The target is 4-carboxymuconolactone decarboxylase: MENEQLQNSTIFPLGEKVKANFVGDAYLQMVFTDATPLNTAIGNVTFAPGARNNWHSHHVGQVLLVTGGKGWYQAEGQPAQALQTGDVVNIPAHVKHWHGATKDSWFVHLAMTPGETDWLEPVEDEWFNRL

The starting binder is a nanobody: QLQLVESGGGLVQAGGSLRLSCTASGRTRQMGWFRQGPGKEREFVALINVAFGTTYYADSVKGRFTISRDNAKNTLYLQMNSLKSEDTAVYYCAAIPASPGGSLGPWYWGKGTRVTVSS

Here is the predicted structure of the unmutated complex.
């Protein structure tokens, strides 16, 4: 899907290309920033096929609301879990994990992130391609 | 608490077919098959999301294996066609229980069923 067609087909704006902490092409639009009383940031994140964030953890936690495509979530030491549109992903604090698109699909989600993120190593192609 | 019971494994010649079954004791959000070959790590084979029936396949099995589910029987199937010697493995049924308010499991695992593909 061309980027223009993708922008027109998403529920929230595509935003700008992410410059760090991701493998492949991913896009971020902040749609709500840390304003009281909810005290959380909300971003719209779009992953091109095969794109994914690095391993990371959250100080408080994170909730993902999947709005498009097919994706993966994997906590360290566990098999990856498949994600689809309509899924709600509740990620506990301090769990090392990653998420992103499948090899053959775009993946789009809102991310509600009320605290700091510790970014870690990239998810290796060899590991990802076995999915 | 979720219990998974596999069946259908066995010995089959290369090029042959087998159908694996797995019955779950409770509601699931996601079910699938993983396998572990001799001296190898457990690897993803196929998954199905229960709500809409969306399927996911490892590249090594695409076009040869089909995952499906019978909702009335709470039973997962894996139809394996055009079997190869590299498909020899213990096949594990796995599932994530249905849960309000979140999609993250734990994974629950069956005991596995052995498939041996002879050349």
């Amino acid at each position: 899907m061309e980027n223009e067609q993708l922008q027109n087909s998403t529920i929230f704006p595509l935003g700008e290309k992410v410059k760090a902490n991701f493998v492949g092409d991913a896009y971020l639009q902040m749609v709500f920033t840390d304003a009281t009383p909810l005290n959380t940031a909300i971003g719209n994140v779009t992953f091109a096929p095969g794109a994914r964030n690095n391993w990371h953890s959250h100080h408080v936690g994170q909730v993902l609301l999947v709005t498009g495509g097919k994706g993966w979530y994997q906590a360290e030491g566990q098999p990856a879990q498949a994600l689809q549109t309509g899924d709600v992903v509740n990620i506990p604090a301090h769990v090392k994990h990653w998420h992103g698109a499948t090899k053959d699909s775009w993946f789009v989600h809102l991310a509600m992130t009320p605290g700091e993120t510790d970014w870690l190593e990239p998810v290796e192609d060899e590991w990802f391609n076995r999915l | 608490q979720l219990q998974l019971v596999e069946s259908g494994g066995g010995l089959v010649q290369a090029g042959g077919s087998l159908r694996l079954s797995c019955t779950a004791s409770g509601r699931t959000r996601q079910m699938g098959w993983f396998r572990q070959g001799p001296g190898k790590e457990r690897e993803f084979v196929a998954l199905i999301n229960v709500a809409f029936g969306t399927t996911y396949y490892a590249d090594s099995v695409k076009g040869r294996f089909t995952i499906s589910r019978d909702n009335a029987k709470n039973t997962l199937y894996l139809q394996m066609n055009s079997l190869k010697s590299e498909d020899t493995a213990v096949y594990y049924c796995a599932a994530i229980p249905a849960s309000p308010g979140g999609s993250l499991g734990p994974w629950y695992w069956g005991k596995g069923t052995r498939v041996t593909v002879s050349s």

Residues are numbered sequentially along each chain, not by an antibody scheme. The site covers the target's strand residues W72, Y73, Q81 to L83 and G86 to N90, together with loop residues such as K70, P79, Q84 and K103. At the start, binder F34, W107 and W109 gather around target P79, binder F44, L47 and Y56 meet target W72, and binder R29 and D59 form salt bridges with target D87 and K103. All structures and binding outcomes here are computed, not measured. Each step alters the best design so far, called the reference.

Step 1 makes the binder changes N49W and L104I, and predicted affinity falls. In the reference, N49 hydrogen-bonds to target Q84, and L104 lies against target Y73, V89 and I91. The variant cannot be placed reliably, so its contacts are unknown and either change could be responsible.

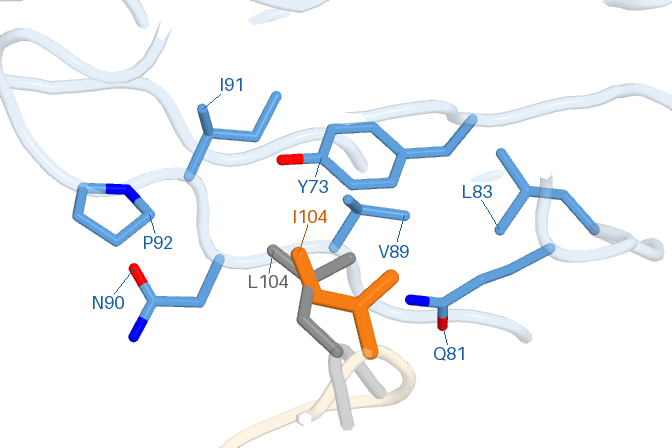
L104I near target Y73, V89 and I91, with the old side chain gray, the new one orange and target residues blue. In every panel, a dashed line is a polar contact in that particular model; the text counts only contacts that most of the models share.

Step 2 pairs L47R with Y56R, and the modelled interaction gets weaker. Both original residues touch target W72, and Y56 also contacts target K70, A82 and T102 and hydrogen-bonds to the L83 backbone. No dependable pose emerges, but two positive charges plausibly suit this partly nonpolar, lysine-flanked patch poorly.

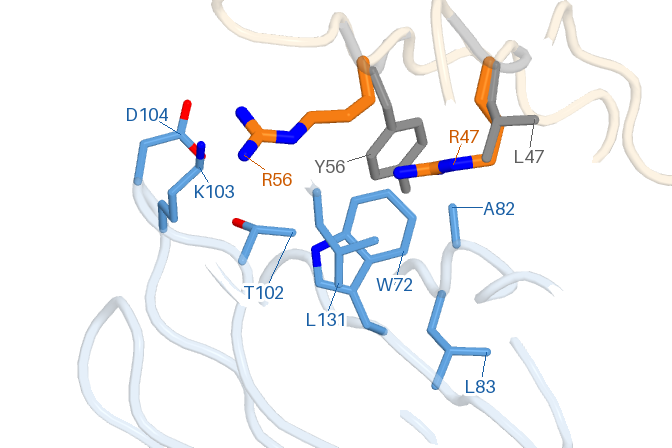
L47R and Y56R, laid onto the reference pose, near target W72, A82 and K103.

With T55L and Y56V in step 3, the nanobody is less likely to bind, by the model. T55 bonds to target K70 through its own backbone, which leucine could in principle also do. Valine, however, lacks the ring and hydroxyl of Y56. That loss is a reasonable suspect, though the changes are not separated and the new pose is uncertain.

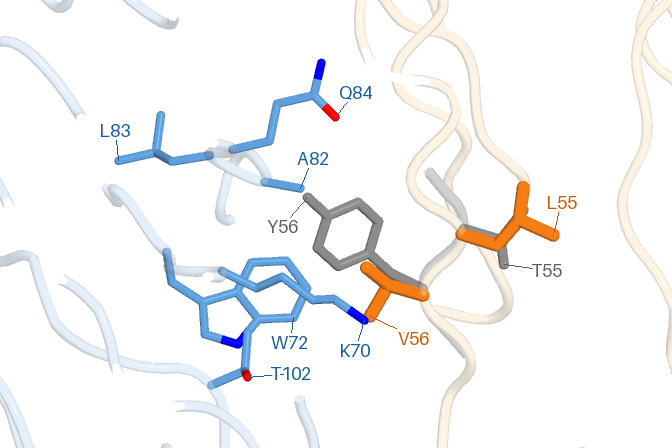
T55L and Y56V, laid onto the reference pose, near target K70, W72 and L83.

Step 4 tries N49I and T54W, and predicted affinity is lower. Both original side chains hydrogen-bond to target Q84, and T54 also rests against target K70. Larger, more hydrophobic groups may fit this polar edge badly, but there is no trustworthy structure to confirm it.

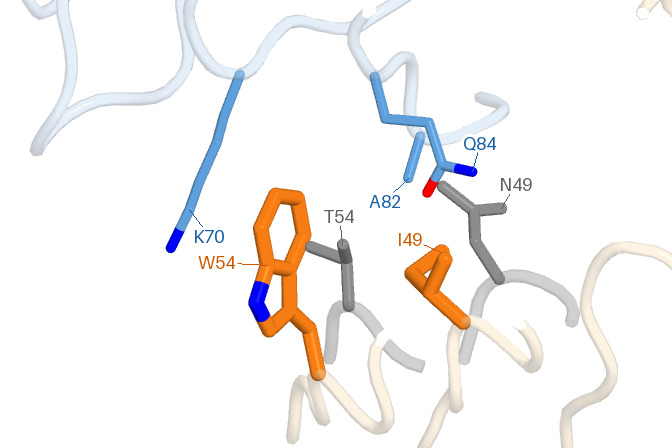
N49I and T54W beside target K70, A82 and Q84.

Step 5, the single change W107M, weakens the modelled interaction. The tryptophan lies against target P79 and Q81 and donates a hydrogen bond to the P79 backbone. Methionine has neither a flat ring nor a side-chain donor, which may explain the result, although its placement is unresolved.

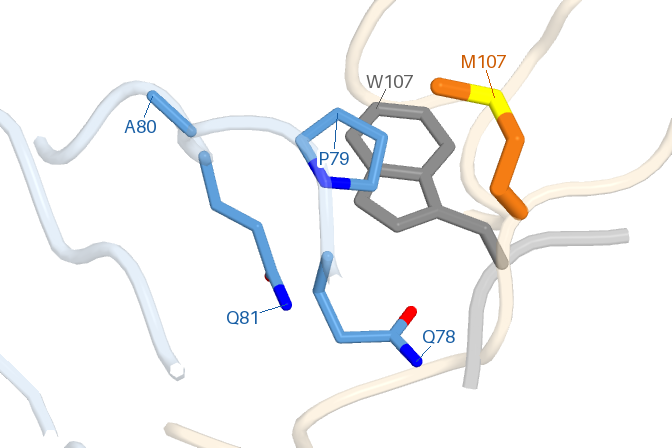
W107M beside target Q78, P79, A80 and Q81.

In step 6, R29N and L104K lower predicted affinity. R29 has a hydrogen bond to target Q81 and a salt bridge to D87, and neutral asparagine cannot form the latter. Lysine brings a charge to a position that faces hydrophobic target residues. Either could be costly, and the model settles on no reliable pose.

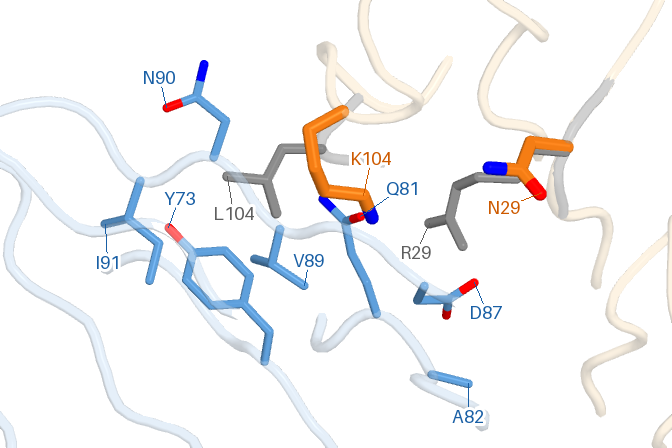
R29N and L104K, laid onto the reference pose, near target Y73, Q81, D87 and V89.

Step 7 introduces N49R, and predicted affinity rises. Where asparagine engages only target Q84, arginine contacts both A82 and Q84, hydrogen-bonds to the A82 backbone and forms a salt bridge with D87. Its bond to Q84 is gone, but the backbone of binder A51 gains one. The likely advantage is a longer polar side chain that can reach the target's strand. This variant becomes the reference.

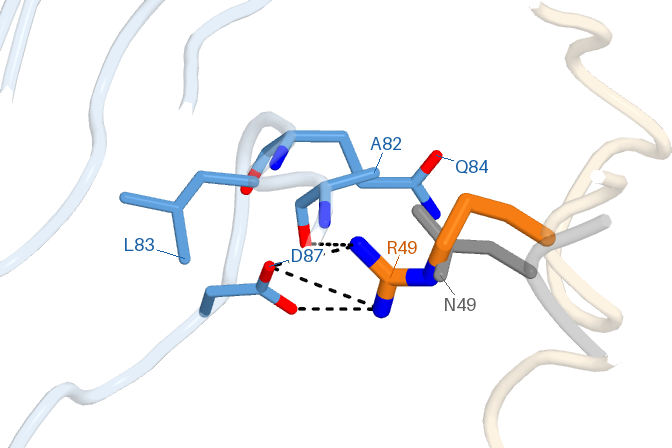
N49R with target A82, L83, Q84 and D87.

Step 8 tests A51H, and predicted affinity is about the same. Histidine keeps the backbone hydrogen bond to target Q84 and adds no contact, which suggests that the side chain contributes little here. The reference keeps A51.

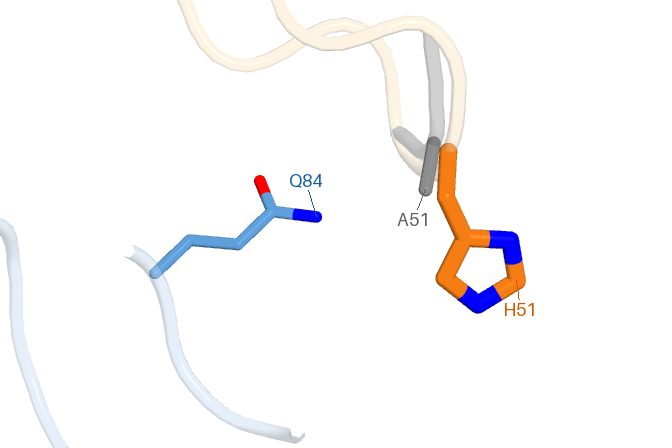
A51H next to target Q84.

Step 9 combines F52H and S103L, and the modelled interaction gets stronger. Position 52 only grazes the target before and after. S103, by now only brushing target V88 and N90, gives way to a leucine that sits against V88.

The surrounding binder loop also shifts. G102 gains a backbone-to-backbone hydrogen bond with target V88, and L104 trades target Y73 and V89 for L83 and D87. Elsewhere, binder A51 loses its bond to target Q84. Covering a valine while pairing with its backbone is a plausible source of the gain, though neither change is tested alone. Both are carried forward.

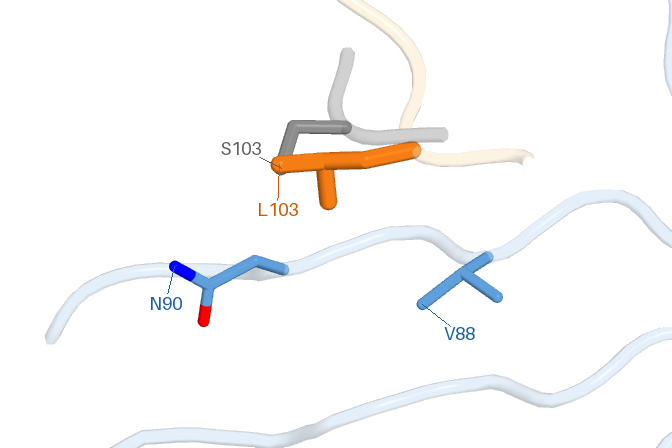
S103L with target V88 and N90.

After G101R and G105L in step 10, predicted affinity falls sharply. Position 101 stays at the fringe of target V88, position 105 keeps its backbone bond to target Q81, and binder L104 loses contact with target D87. These differences hardly explain so large a drop. Glycine allows backbone shapes that other residues resist, so one of the replacements may strain the loop.

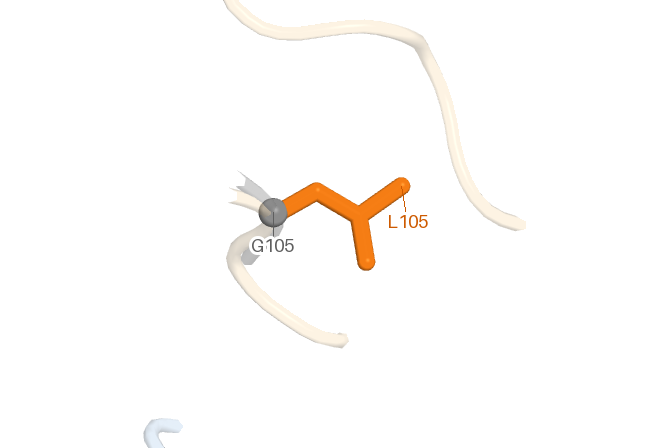
G105L, with no target residue close enough to be drawn.

Step 11 makes G102N and W107V, and the modelled interaction is much weaker. N102 keeps the backbone pairing with target V88 and adds a bond to the backbone of target G86, while binder F44 gains contact with target W72. V107 still touches target P79 and Q81 but loses the hydrogen bond to P79. Binder G105 also loses its bond to target Q81, and binder L104 leaves target L83. The losses appear to outweigh the gains, though the share of each change is unknown.

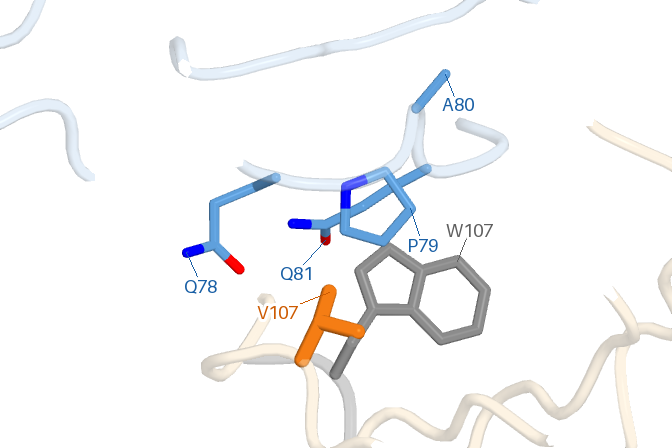
W107V beside target Q78, P79, A80 and Q81.

Step 12 applies R49N and G102S, leaving the nanobody far less likely to bind, by the model. The first change removes the arginine that reaches target A82 and D87, and the second alters the glycine paired with target V88. Step 7 suggests that asparagine accounts for part of the loss. Without a credible pose, the role of serine stays open.

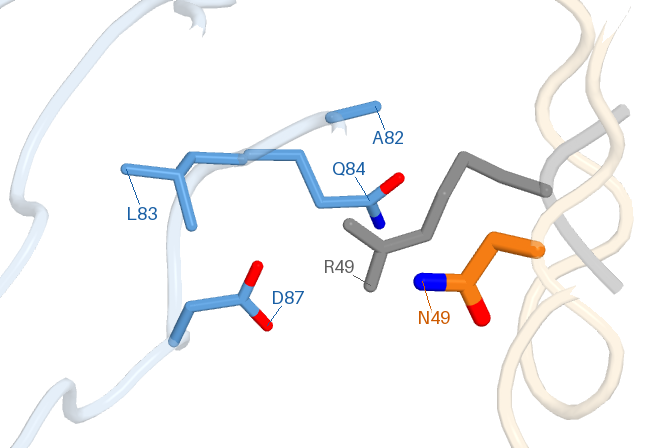
R49N with target A82, L83, Q84 and D87.

Step 13 tests W107F, and predicted affinity is lower. Phenylalanine preserves the contacts with target P79 and Q81, but it has no ring NH to donate to the P79 backbone. Together with the methionine result, this suggests that nonpolar contact alone falls short, and that tryptophan's hydrogen bond, perhaps with its larger surface, matters.

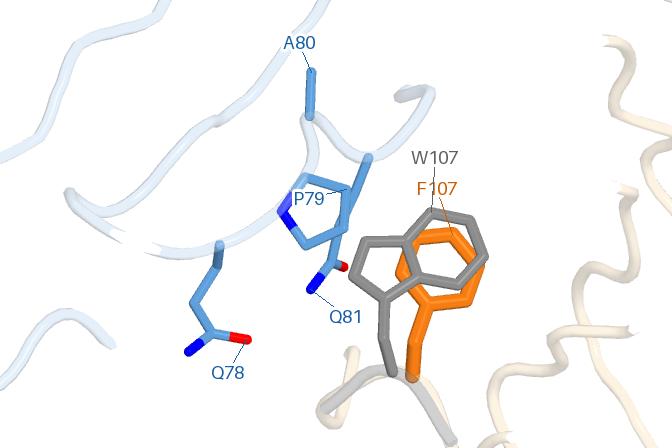
W107F beside target Q78, P79, A80 and Q81.

Step 14 brings R29K and I96T, and predicted affinity is higher. Lysine maintains the salt bridge with target D87, while threonine largely withdraws from target Q81, which isoleucine had contacted. Q81 now gains a hydrogen bond from binder Q30 and a contact with binder L104. A smaller residue at 96 may give these neighbours room, but the lysine could contribute too. Both changes enter the reference.

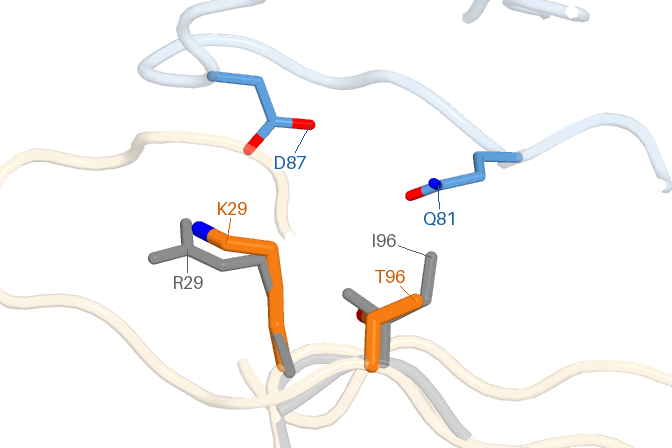
R29K and I96T with target Q81 and D87.

In step 15, Y56I and L104T greatly weaken the modelled interaction. In the reference, Y56 covers target W72 and A82, while L104 contacts target Q81, L83 and D87 and pairs with the V88 backbone. Smaller, beta-branched residues probably fill these two patches less well, but the variant's pose is too uncertain to show it.

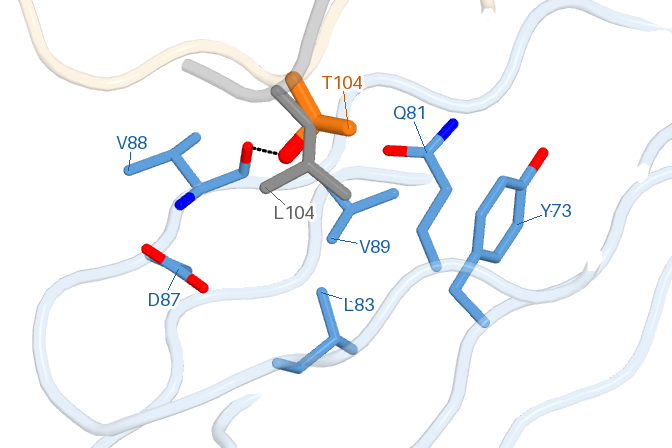
L104T among target Y73, Q81, L83, D87, V88 and V89.

Step 16 tries G101R alone, and predicted affinity is essentially unchanged. Like glycine, arginine only skims target V88, though binder L104 picks up a contact with target V89. This points to G105L as the likelier cause of the drop in step 10, with the caution that the reference has changed since then. G101 is retained.

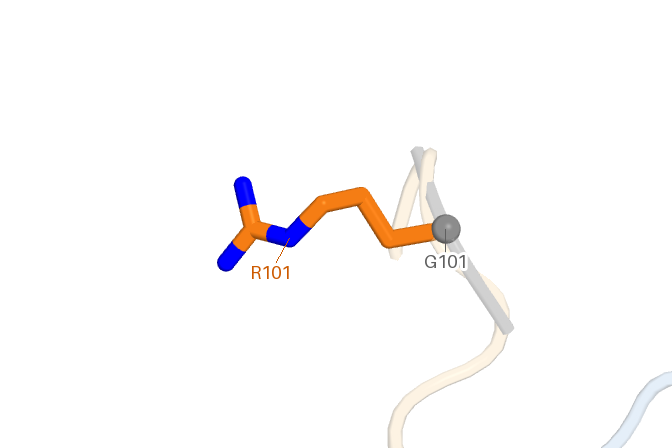
G101R, with no target residue near enough to be drawn.

Step 17 makes R49Q, and the modelled interaction holds about steady. Glutamine loses the salt bridge with target D87 but keeps the hydrogen bond to the A82 backbone and the contact with Q84. Binder K29 gains its own bond to the backbone of target A82, and binder L104 touches target V89. Reaching the backbone may therefore matter more than charge at position 49, although the new contacts could be compensating. R49 stays.

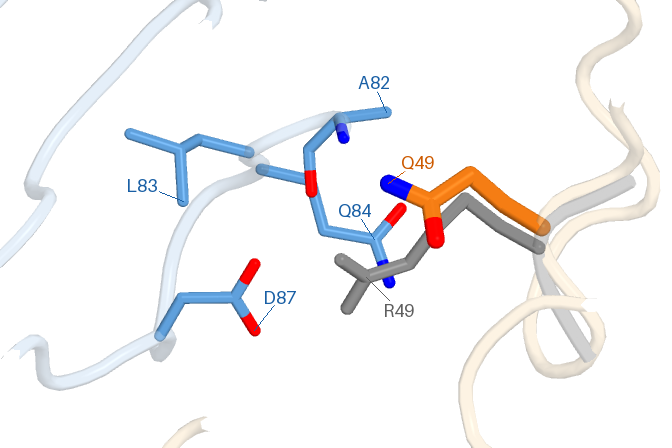
R49Q with target A82, L83, Q84 and D87.

The best design overall is the one from step 14, which carries R29K, N49R, F52H, I96T and S103L. Its interface is confidently modelled, and its predicted affinity is far higher than that of the start.

Its sequence is: QLQLVESGGGLVQAGGSLRLSCTASGRTKQMGWFRQGPGKEREFVALIRVAHGTTYYADSVKGRFTISRDNAKNTLYLQMNSLKSEDTAVYYCAATPASPGGLLGPWYWGKGTRVTVSS

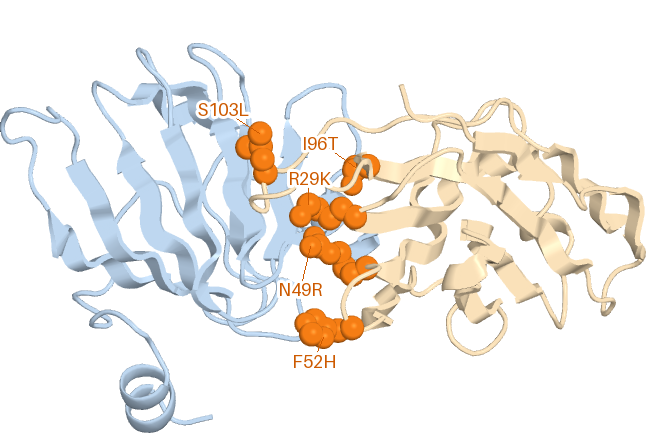
The whole final complex, with the target pale blue, the binder pale orange and side chains that differ from the start as orange spheres.

Against this target, the predictions favor a binder that hydrogen-bonds to the exposed backbone of target P79, A82 and V88 and covers the side chains nearby. On the binder, that means tryptophan at 107 and a long polar residue, arginine or glutamine, at 49. The favored loop has leucines at 103 and 104, against target V88 and L83 respectively, flanked by glycines at 102 and 105 whose backbones bond to the target. Binder L47 and Y56 cover target W72 and A82, binder K29 and D59 complement target D87 and K103, and a small threonine at binder position 96 goes with closer engagement of target Q81 by its neighbours.

Binder positions 51 and 101 tolerate the larger residues tried, without predicted benefit. The predictions argue against replacing binder W107, even with another aromatic residue. Less firmly, because the evidence comes from paired changes, they also disfavor bulky hydrophobic residues at 49 and 54, positive charge at 47, 56 or 104, beta-branched replacements at 56 or 104, and added side chains at 102 or 105.